Engineer: The target is the fungal mitochondrial genome maintenance protein MGM101. Its sequence: MHHINLFYGLLYLPEIKYRRILNKAFGPGGWGLAPRGEHTISPKNVSREYALICRGRFVSQARGEQDFFDVSGLPTASEGCKSNALMRCCKDLGIASELWDPTFIRKFKKKYCVEVWAEHVTTKKKKKLWRKKDDVLEYPYKEN

The starting design, a 75-residue minibinder: QSFFGSSESRRIKEEWLAKNADKFKKFLKENRGVEDPSENKLLIIFFIFLETLSEDQLVEALGADREVVRFFISN

This is the structural model for those sequences.
Amino acid sequence: MHHINLFYGLLYLPEIKYRRILNKAFGPGGWGLAPRGEHTISPKNVSREYALICRGRFVSQARGEQDFFDVSGLPTASEGCKSNALMRCCKDLGIASELWDPTFIRKFKKKYCVEVWAEHVTTKKKKKLWRKKDDVLEYPYKEN
Amino acid sequence: QSFFGSSESRRIKEEWLAKNADKFKKFLKENRGVEDPSENKLLIIFFIFLETLSEDQLVEALGADREVVRFFISN
């Protein structure tokens, strides 16, 4: 749980964690993403299909995508596209499906989080926010 | 701190998982709805658990001695 971020009441696993997990599971060079076709490039979006290969075997396939502003950003967006495909391959496996599952999110919140009344320190508006039981709200909210 | 190189640590974890695969698959089926994962999928899920769950959660999920779990998360 220390590596799962709570953001706006949603849970997610950072993309960098998927690469670390695969390296630990299969060793460096024991896994990879193989392109399954050419890039599809629209005016502001690049996408490409990738297969996740682990120990020489097909595991999952997904289409990754990334927006860009103009053509000068395309090389960086192409890298982001590949990273997005990796995340989706892992999601399609169900590996992090509990992080997207409303039932898991509800159980996680019940076990590790509390919903508290909070007040925006500047506007004085109040609302209920989720926080971990062992954490404090971030500025600009304070707990009443 | 690891007393083992990364490949040796991974091998030890894999050996444990191979011996305890049925127990871990049962936990995944009953608690996560994961049906009969392939060997590669089971290994990926196992390492996700090691990276994301607390020591107490791992003892419950793996059905392992706390000292074994402490070794896994420290190495």

Where does it sit?

Analyst: Mainly with its second helix against a hydrophobic patch, formed by the target's Ile21, Leu22, Phe26, Leu93 and Ile95 and bordered by lysines and arginines. Structures and effects here are all computed, not measured. Each step changes binder residues in the reference, the best design so far; the partners they contact are the target's.

Engineer: How do Ile48 to Tyr and Leu53 to Ala alter recognition?

Analyst: Predicted recognition improves, making this the reference. Tyr48, in helix 2, keeps isoleucine's packing against Ile21 and Ile95 and adds hydrogen bonds to Glu98 and the Ala96 backbone. Loop position 53 has no stable contact either way, so tyrosine is the likelier cause, though it is not isolated.

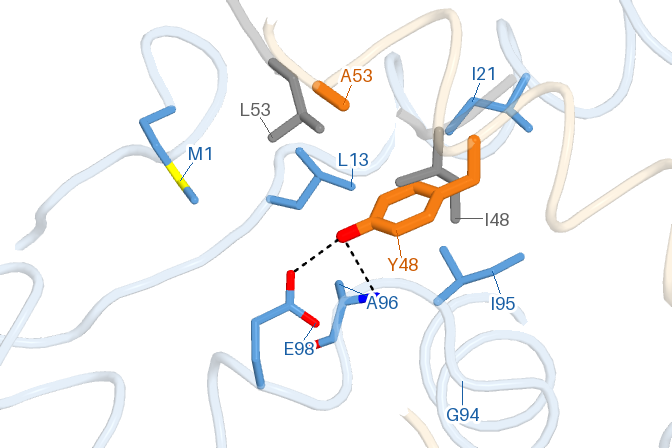
Ile48 to Tyr and Leu53 to Ala, with target Ile21, Ile95, Ala96 and Glu98; old side chains are gray, new ones orange and target residues blue. Only one of the repeated predictions is pictured each time, with dashes for its possible hydrogen bonds; a bond that most other predictions lack is treated as absent in the text.

Engineer: Is the Val34 to Ile variant predicted to bind more strongly?

Analyst: Yes, and it becomes the reference. This loop residue grazes Gly94 as well as Leu93 now, too little to explain the gain.

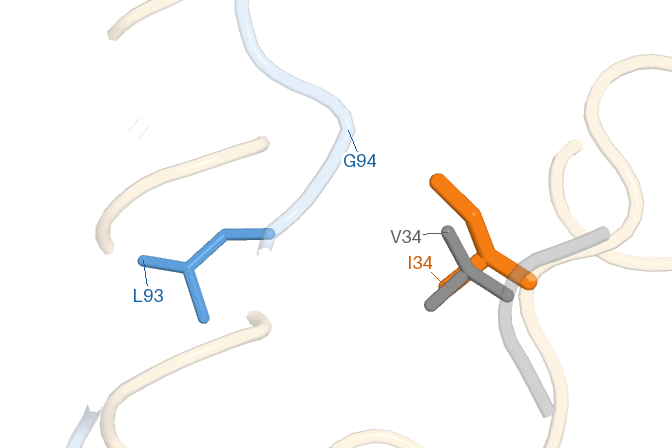
Val34 to Ile beside target Leu93 and Gly94.

Engineer: Do Phe47 to Lys and Glu51 to Met leave affinity intact?

Analyst: No, predicted affinity drops sharply, with no reliable placement of the binder. In the reference's helix 2, Phe47 rests on Lys24 and Ala25, and Glu51 pairs with Lys17, Arg20 and Lys24. Adding positive charge and removing negative charge may suit this basic edge poorly.

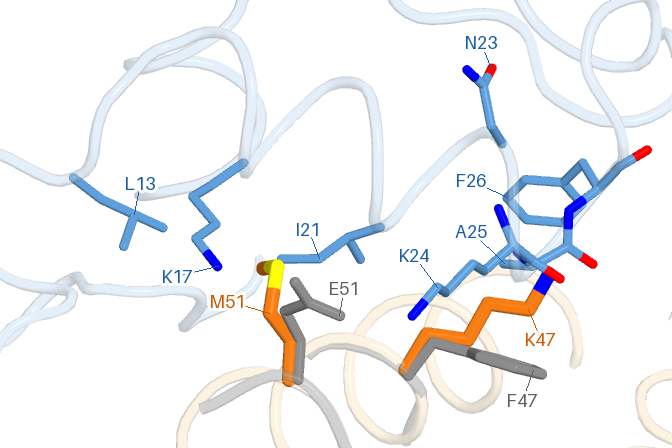
Phe47 to Lys and Glu51 to Met, overlaid on the reference pose, near target Lys17, Lys24 and Ala25.

Engineer: What do Tyr48 to Phe and Thr52 to Leu do to recognition?

Analyst: It is predicted to worsen. Phe48 touches more hydrophobic residues, and Leu52, also in helix 2, adds Leu13 to its His3 contact. But both tyrosine hydrogen bonds go, which may outweigh the extra packing.

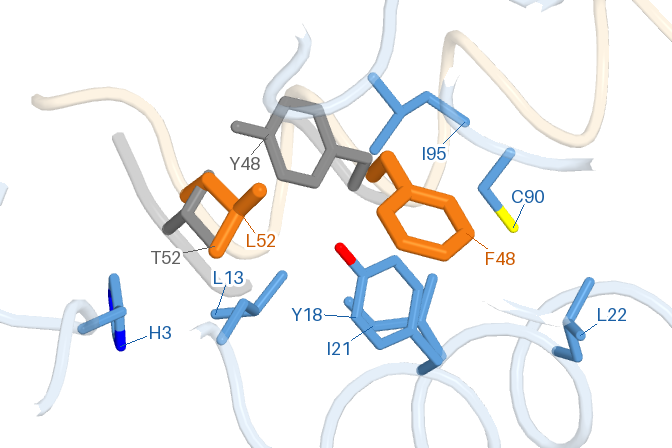
Tyr48 to Phe and Thr52 to Leu among target His3, Leu13, Ile21 and Ile95.

Engineer: Should Gly5 to Ser with Ile44 to Leu bind more strongly?

Analyst: Yes, by prediction, and both join the reference. Loop position 5 makes no lasting contact, and Leu44 in helix 2 meets the same Leu22, Phe26 and Ile95. Leucine may fit better or favor the helix, but its contacts do not settle this.

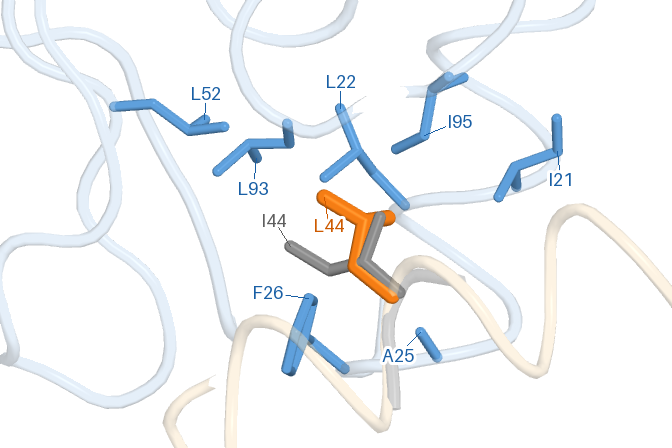
Ile44 to Leu against target Leu22, Phe26 and Ile95.

Engineer: Does affinity survive Arg10 to Lys and Glu14 to Met?

Analyst: No, modelled affinity falls steeply. In helix 1, Lys10 still bonds to the target backbone but loses arginine's packing on Lys24, Ala25 and Phe26. Met14 gives up the Arg55 salt bridge, although the binder's Glu39 takes it over. Either change could be responsible.

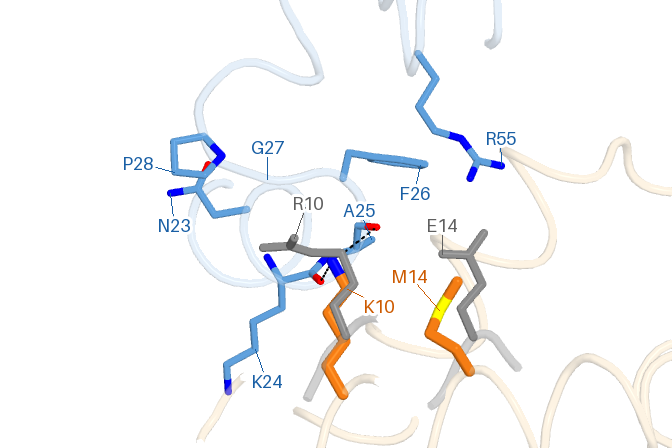
Arg10 to Lys and Glu14 to Met near target Lys24, Ala25, Phe26 and Arg55.

Engineer: How do Lys41 to Met and Phe47 to Glu affect recognition?

Analyst: Predicted recognition is far worse, and no dependable pose emerges. The changes remove helix 2 side chains that lie against Leu93, Lys24 and Ala25. With either charge at 47 faring badly, losing the ring is a plausible cause, though neither is tested alone.

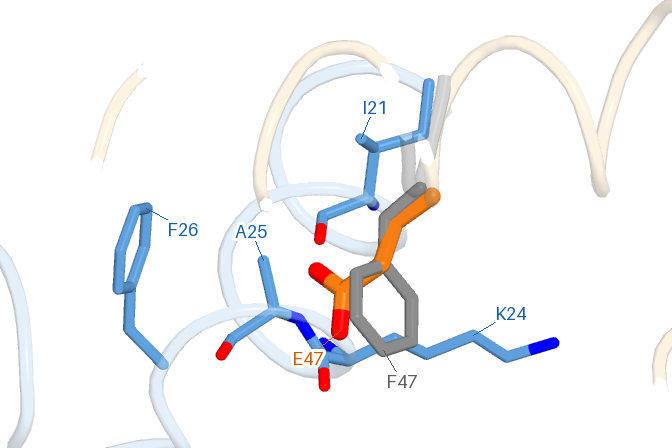
Phe47 to Glu, overlaid on the reference pose, near target Lys24 and Ala25.

Engineer: Is Phe47 to Tyr expected to bind more strongly?

Analyst: No, it is expected to bind more weakly. The ring still meets Lys24 and Ala25, so contacts offer no explanation. Perhaps the hydroxyl sheds water without gaining a partner.

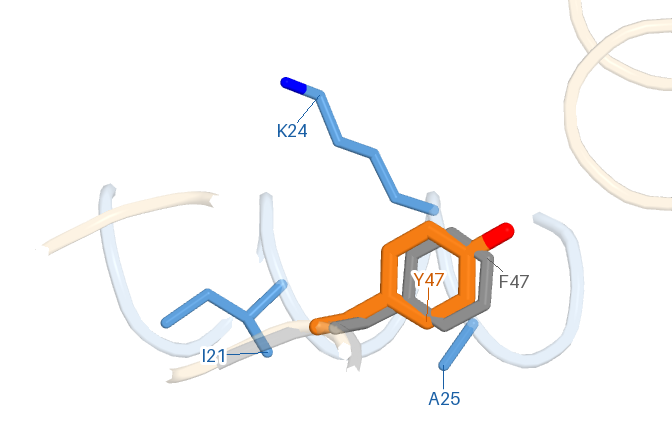
Phe47 to Tyr beside target Ile21, Lys24 and Ala25.

Engineer: Do Leu44 to Ile and Tyr48 to Ile preserve affinity?

Analyst: No, computed affinity drops heavily with these starting residues restored. Ile44 adds a Leu93 contact, but Ile48 loses Ala96 and Glu98, again suggesting that tyrosine's polar tip matters.

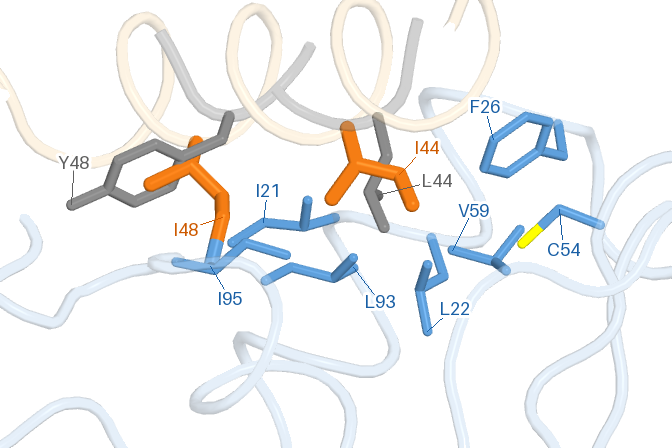
Leu44 to Ile and Tyr48 to Ile against target Ile21, Leu22, Phe26 and Ile95.

Engineer: How does recognition respond to Arg10 to Gln and Glu51 to Gln?

Analyst: It worsens greatly in the prediction, leaving the binder's position uncertain. Glutamine lacks the reach of Arg10 and cannot form Glu51's salt bridges to Arg20 and Lys24. The two effects cannot be separated.

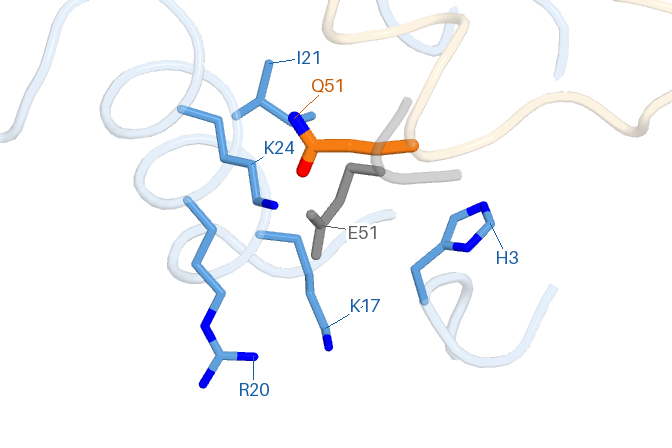
Glu51 to Gln near target Lys17, Arg20 and Lys24.

Engineer: Is Glu14 to Gln with Glu51 to Tyr predicted to bind more strongly?

Analyst: Yes, and this is the new reference. Gln14 trades its salt bridge for a hydrogen bond to the Ala25 backbone, while the binder's Glu39 and Asn40 engage Arg55. Tyr51 keeps the backbone bond to His3 and packs against His3, Lys17, Arg20, Ile21 and Lys24. So neither original charge appears essential: a ring can lie along the carbon chains of lysine and arginine.

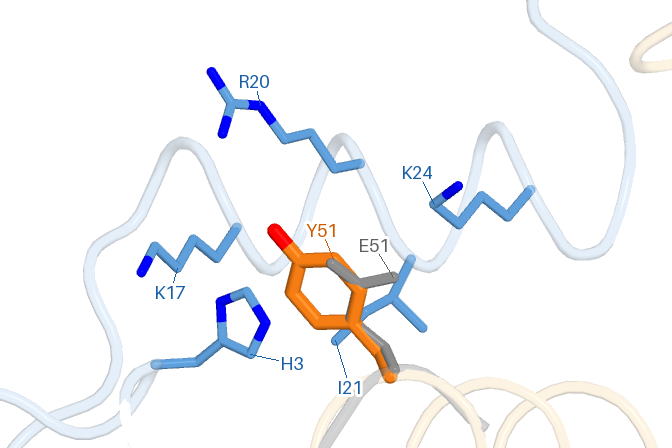
Glu51 to Tyr among target His3, Lys17, Arg20, Ile21 and Lys24.

Engineer: Does affinity hold with Leu44 to Phe and Tyr51 to Ile?

Analyst: No, predicted affinity is much lower. Phe44 reaches more of the hydrophobic patch, but Ile51 loses His3 and Lys17, and the binder's Tyr48 loses Glu98. The bulkier residue at 44 may nudge the helix, or isoleucine may cover too little.

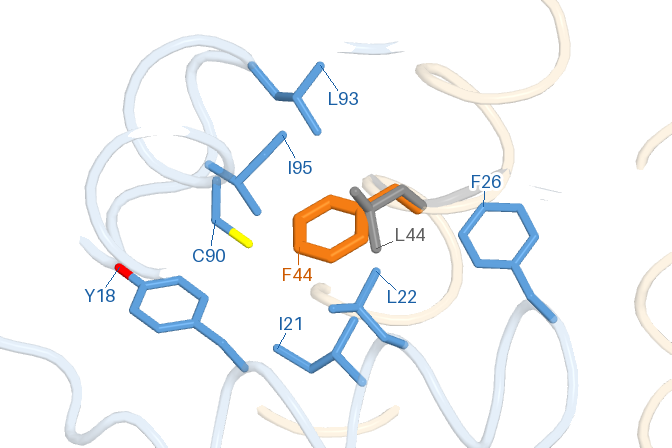
Leu44 to Phe, with the old binder overlaid on the new pose, among target Leu22, Phe26, Cys90 and Ile95.

Engineer: How do Phe47 to Gln and Tyr48 to Phe alter recognition?

Analyst: Modelled recognition deteriorates badly, and the binder shifts. Gln47 still touches Lys24 and Ala25 and adds Ile21, but Phe48 retains only Ile21 and Ile95. Losing a ring and two hydrogen bonds probably loosens the helix.

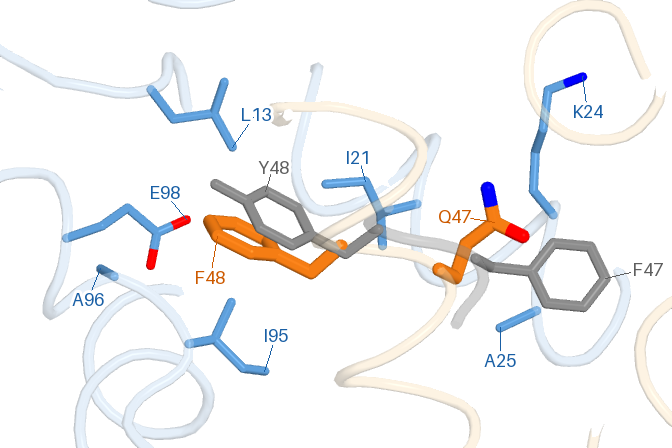
Phe47 to Gln and Tyr48 to Phe near target Ile21, Lys24, Ala25, Ile95 and Glu98.

Engineer: Would Ile34 to Tyr and Thr52 to Trp strengthen binding?

Analyst: No, predicted binding is far weaker. Both residues go from marginal to close contact: Tyr34 bonds to the Leu93 and Gly94 backbone, and Trp52 bonds to Glu98 and packs against Met1, Ile4 and Leu13. However, the binder's Ile45, Tyr48 and Tyr51 each lose a contact, so bulk at the rim may disturb the center.

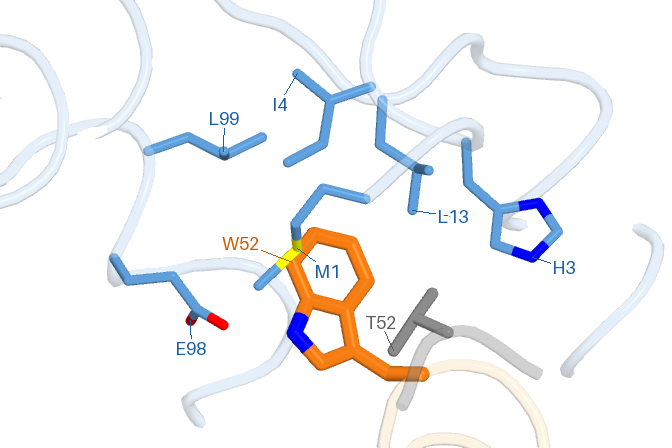
Thr52 to Trp among target Met1, Ile4, Leu13 and Glu98.

Engineer: Do Ile34 to Thr and Tyr48 to Lys leave affinity intact?

Analyst: No, expected affinity plunges, without a trustworthy pose. Ile34 only brushes the target, so Tyr48 seems the greater loss. Lysine might pair with Glu98 but offers no ring for Leu13, Ile21 and Ile95.

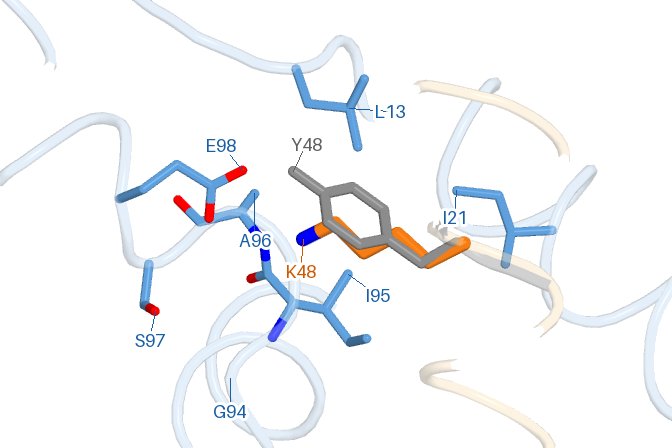
Tyr48 to Lys, overlaid on the reference pose, near target Leu13, Ile21, Ile95 and Glu98.

Engineer: What happens to recognition with Arg10 to His and Ile45 to Val?

Analyst: It is predicted to be much worse. Val45, in helix 2, keeps the Ile95 contact. His10 still bonds to the target backbone but packs only against Ala25, whereas arginine spans Lys24 to Gly27, and the binder's Gln14 loses its hydrogen bond. Arginine's reach plausibly matters.

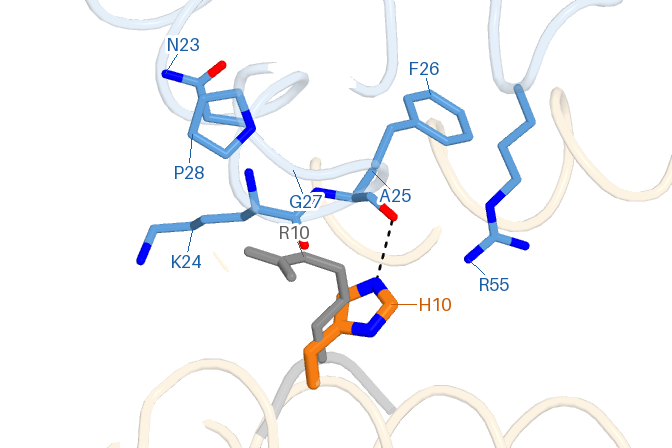
Arg10 to His beside target Asn23 to Gly27.

Engineer: Is Tyr51 to Phe predicted to bind more strongly?

Analyst: No, more weakly. Phe51 keeps the other contacts but loses Lys24, suggesting that the hydroxyl helps the ring span this polar edge.

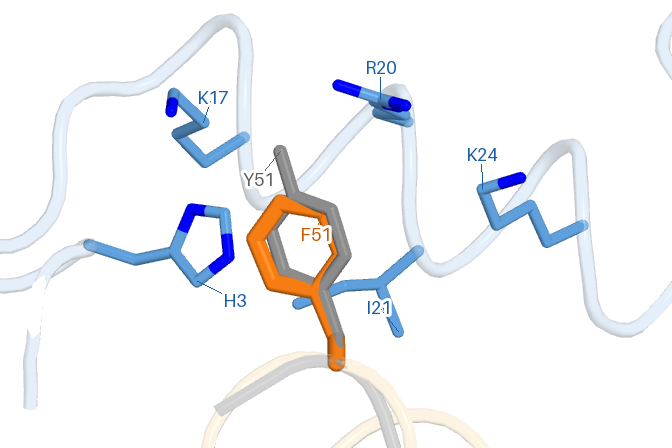
Tyr51 to Phe among target His3, Lys17, Arg20, Ile21 and Lys24.

Engineer: Which design is best overall?

Analyst: The one carrying Ser5, Gln14, Ile34, Leu44, Tyr48, Tyr51 and Ala53. It is predicted to bind far better than the start, with a confidently modelled interface: QSFFSSSESRRIKQEWLAKNADKFKKFLKENRGIEDPSENKLLLIFFYFLYTASEDQLVEALGADREVVRFFISN

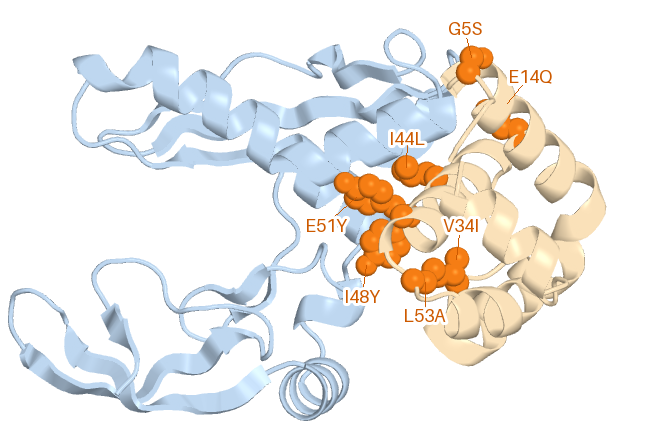
The final complex, with the target pale blue, the binder pale orange and side chains that differ from the start as orange spheres.

Engineer: What does this target want from a binder?

Analyst: The predictions favor a helix with Leu44 on the target's hydrophobic patch and three rings beside it. Phe47 covers Lys24 and Ala25, Tyr48 combines packing with hydrogen bonds to Ala96 and Glu98, and Tyr51 lies along the basic edge. Around them, the binder's Arg10 and Gln14 grip the target backbone, while Glu39 and Asn40 hold Arg55.

They disfavor polar replacements at 47, removing either tyrosine's hydroxyl, shortening Arg10, and large rings at 34, 44 or 52. Much of that rests on paired changes; the preferences for Phe47 over tyrosine and Tyr51 over phenylalanine are tested alone. Extra contacts seem to help little when they displace the central ones.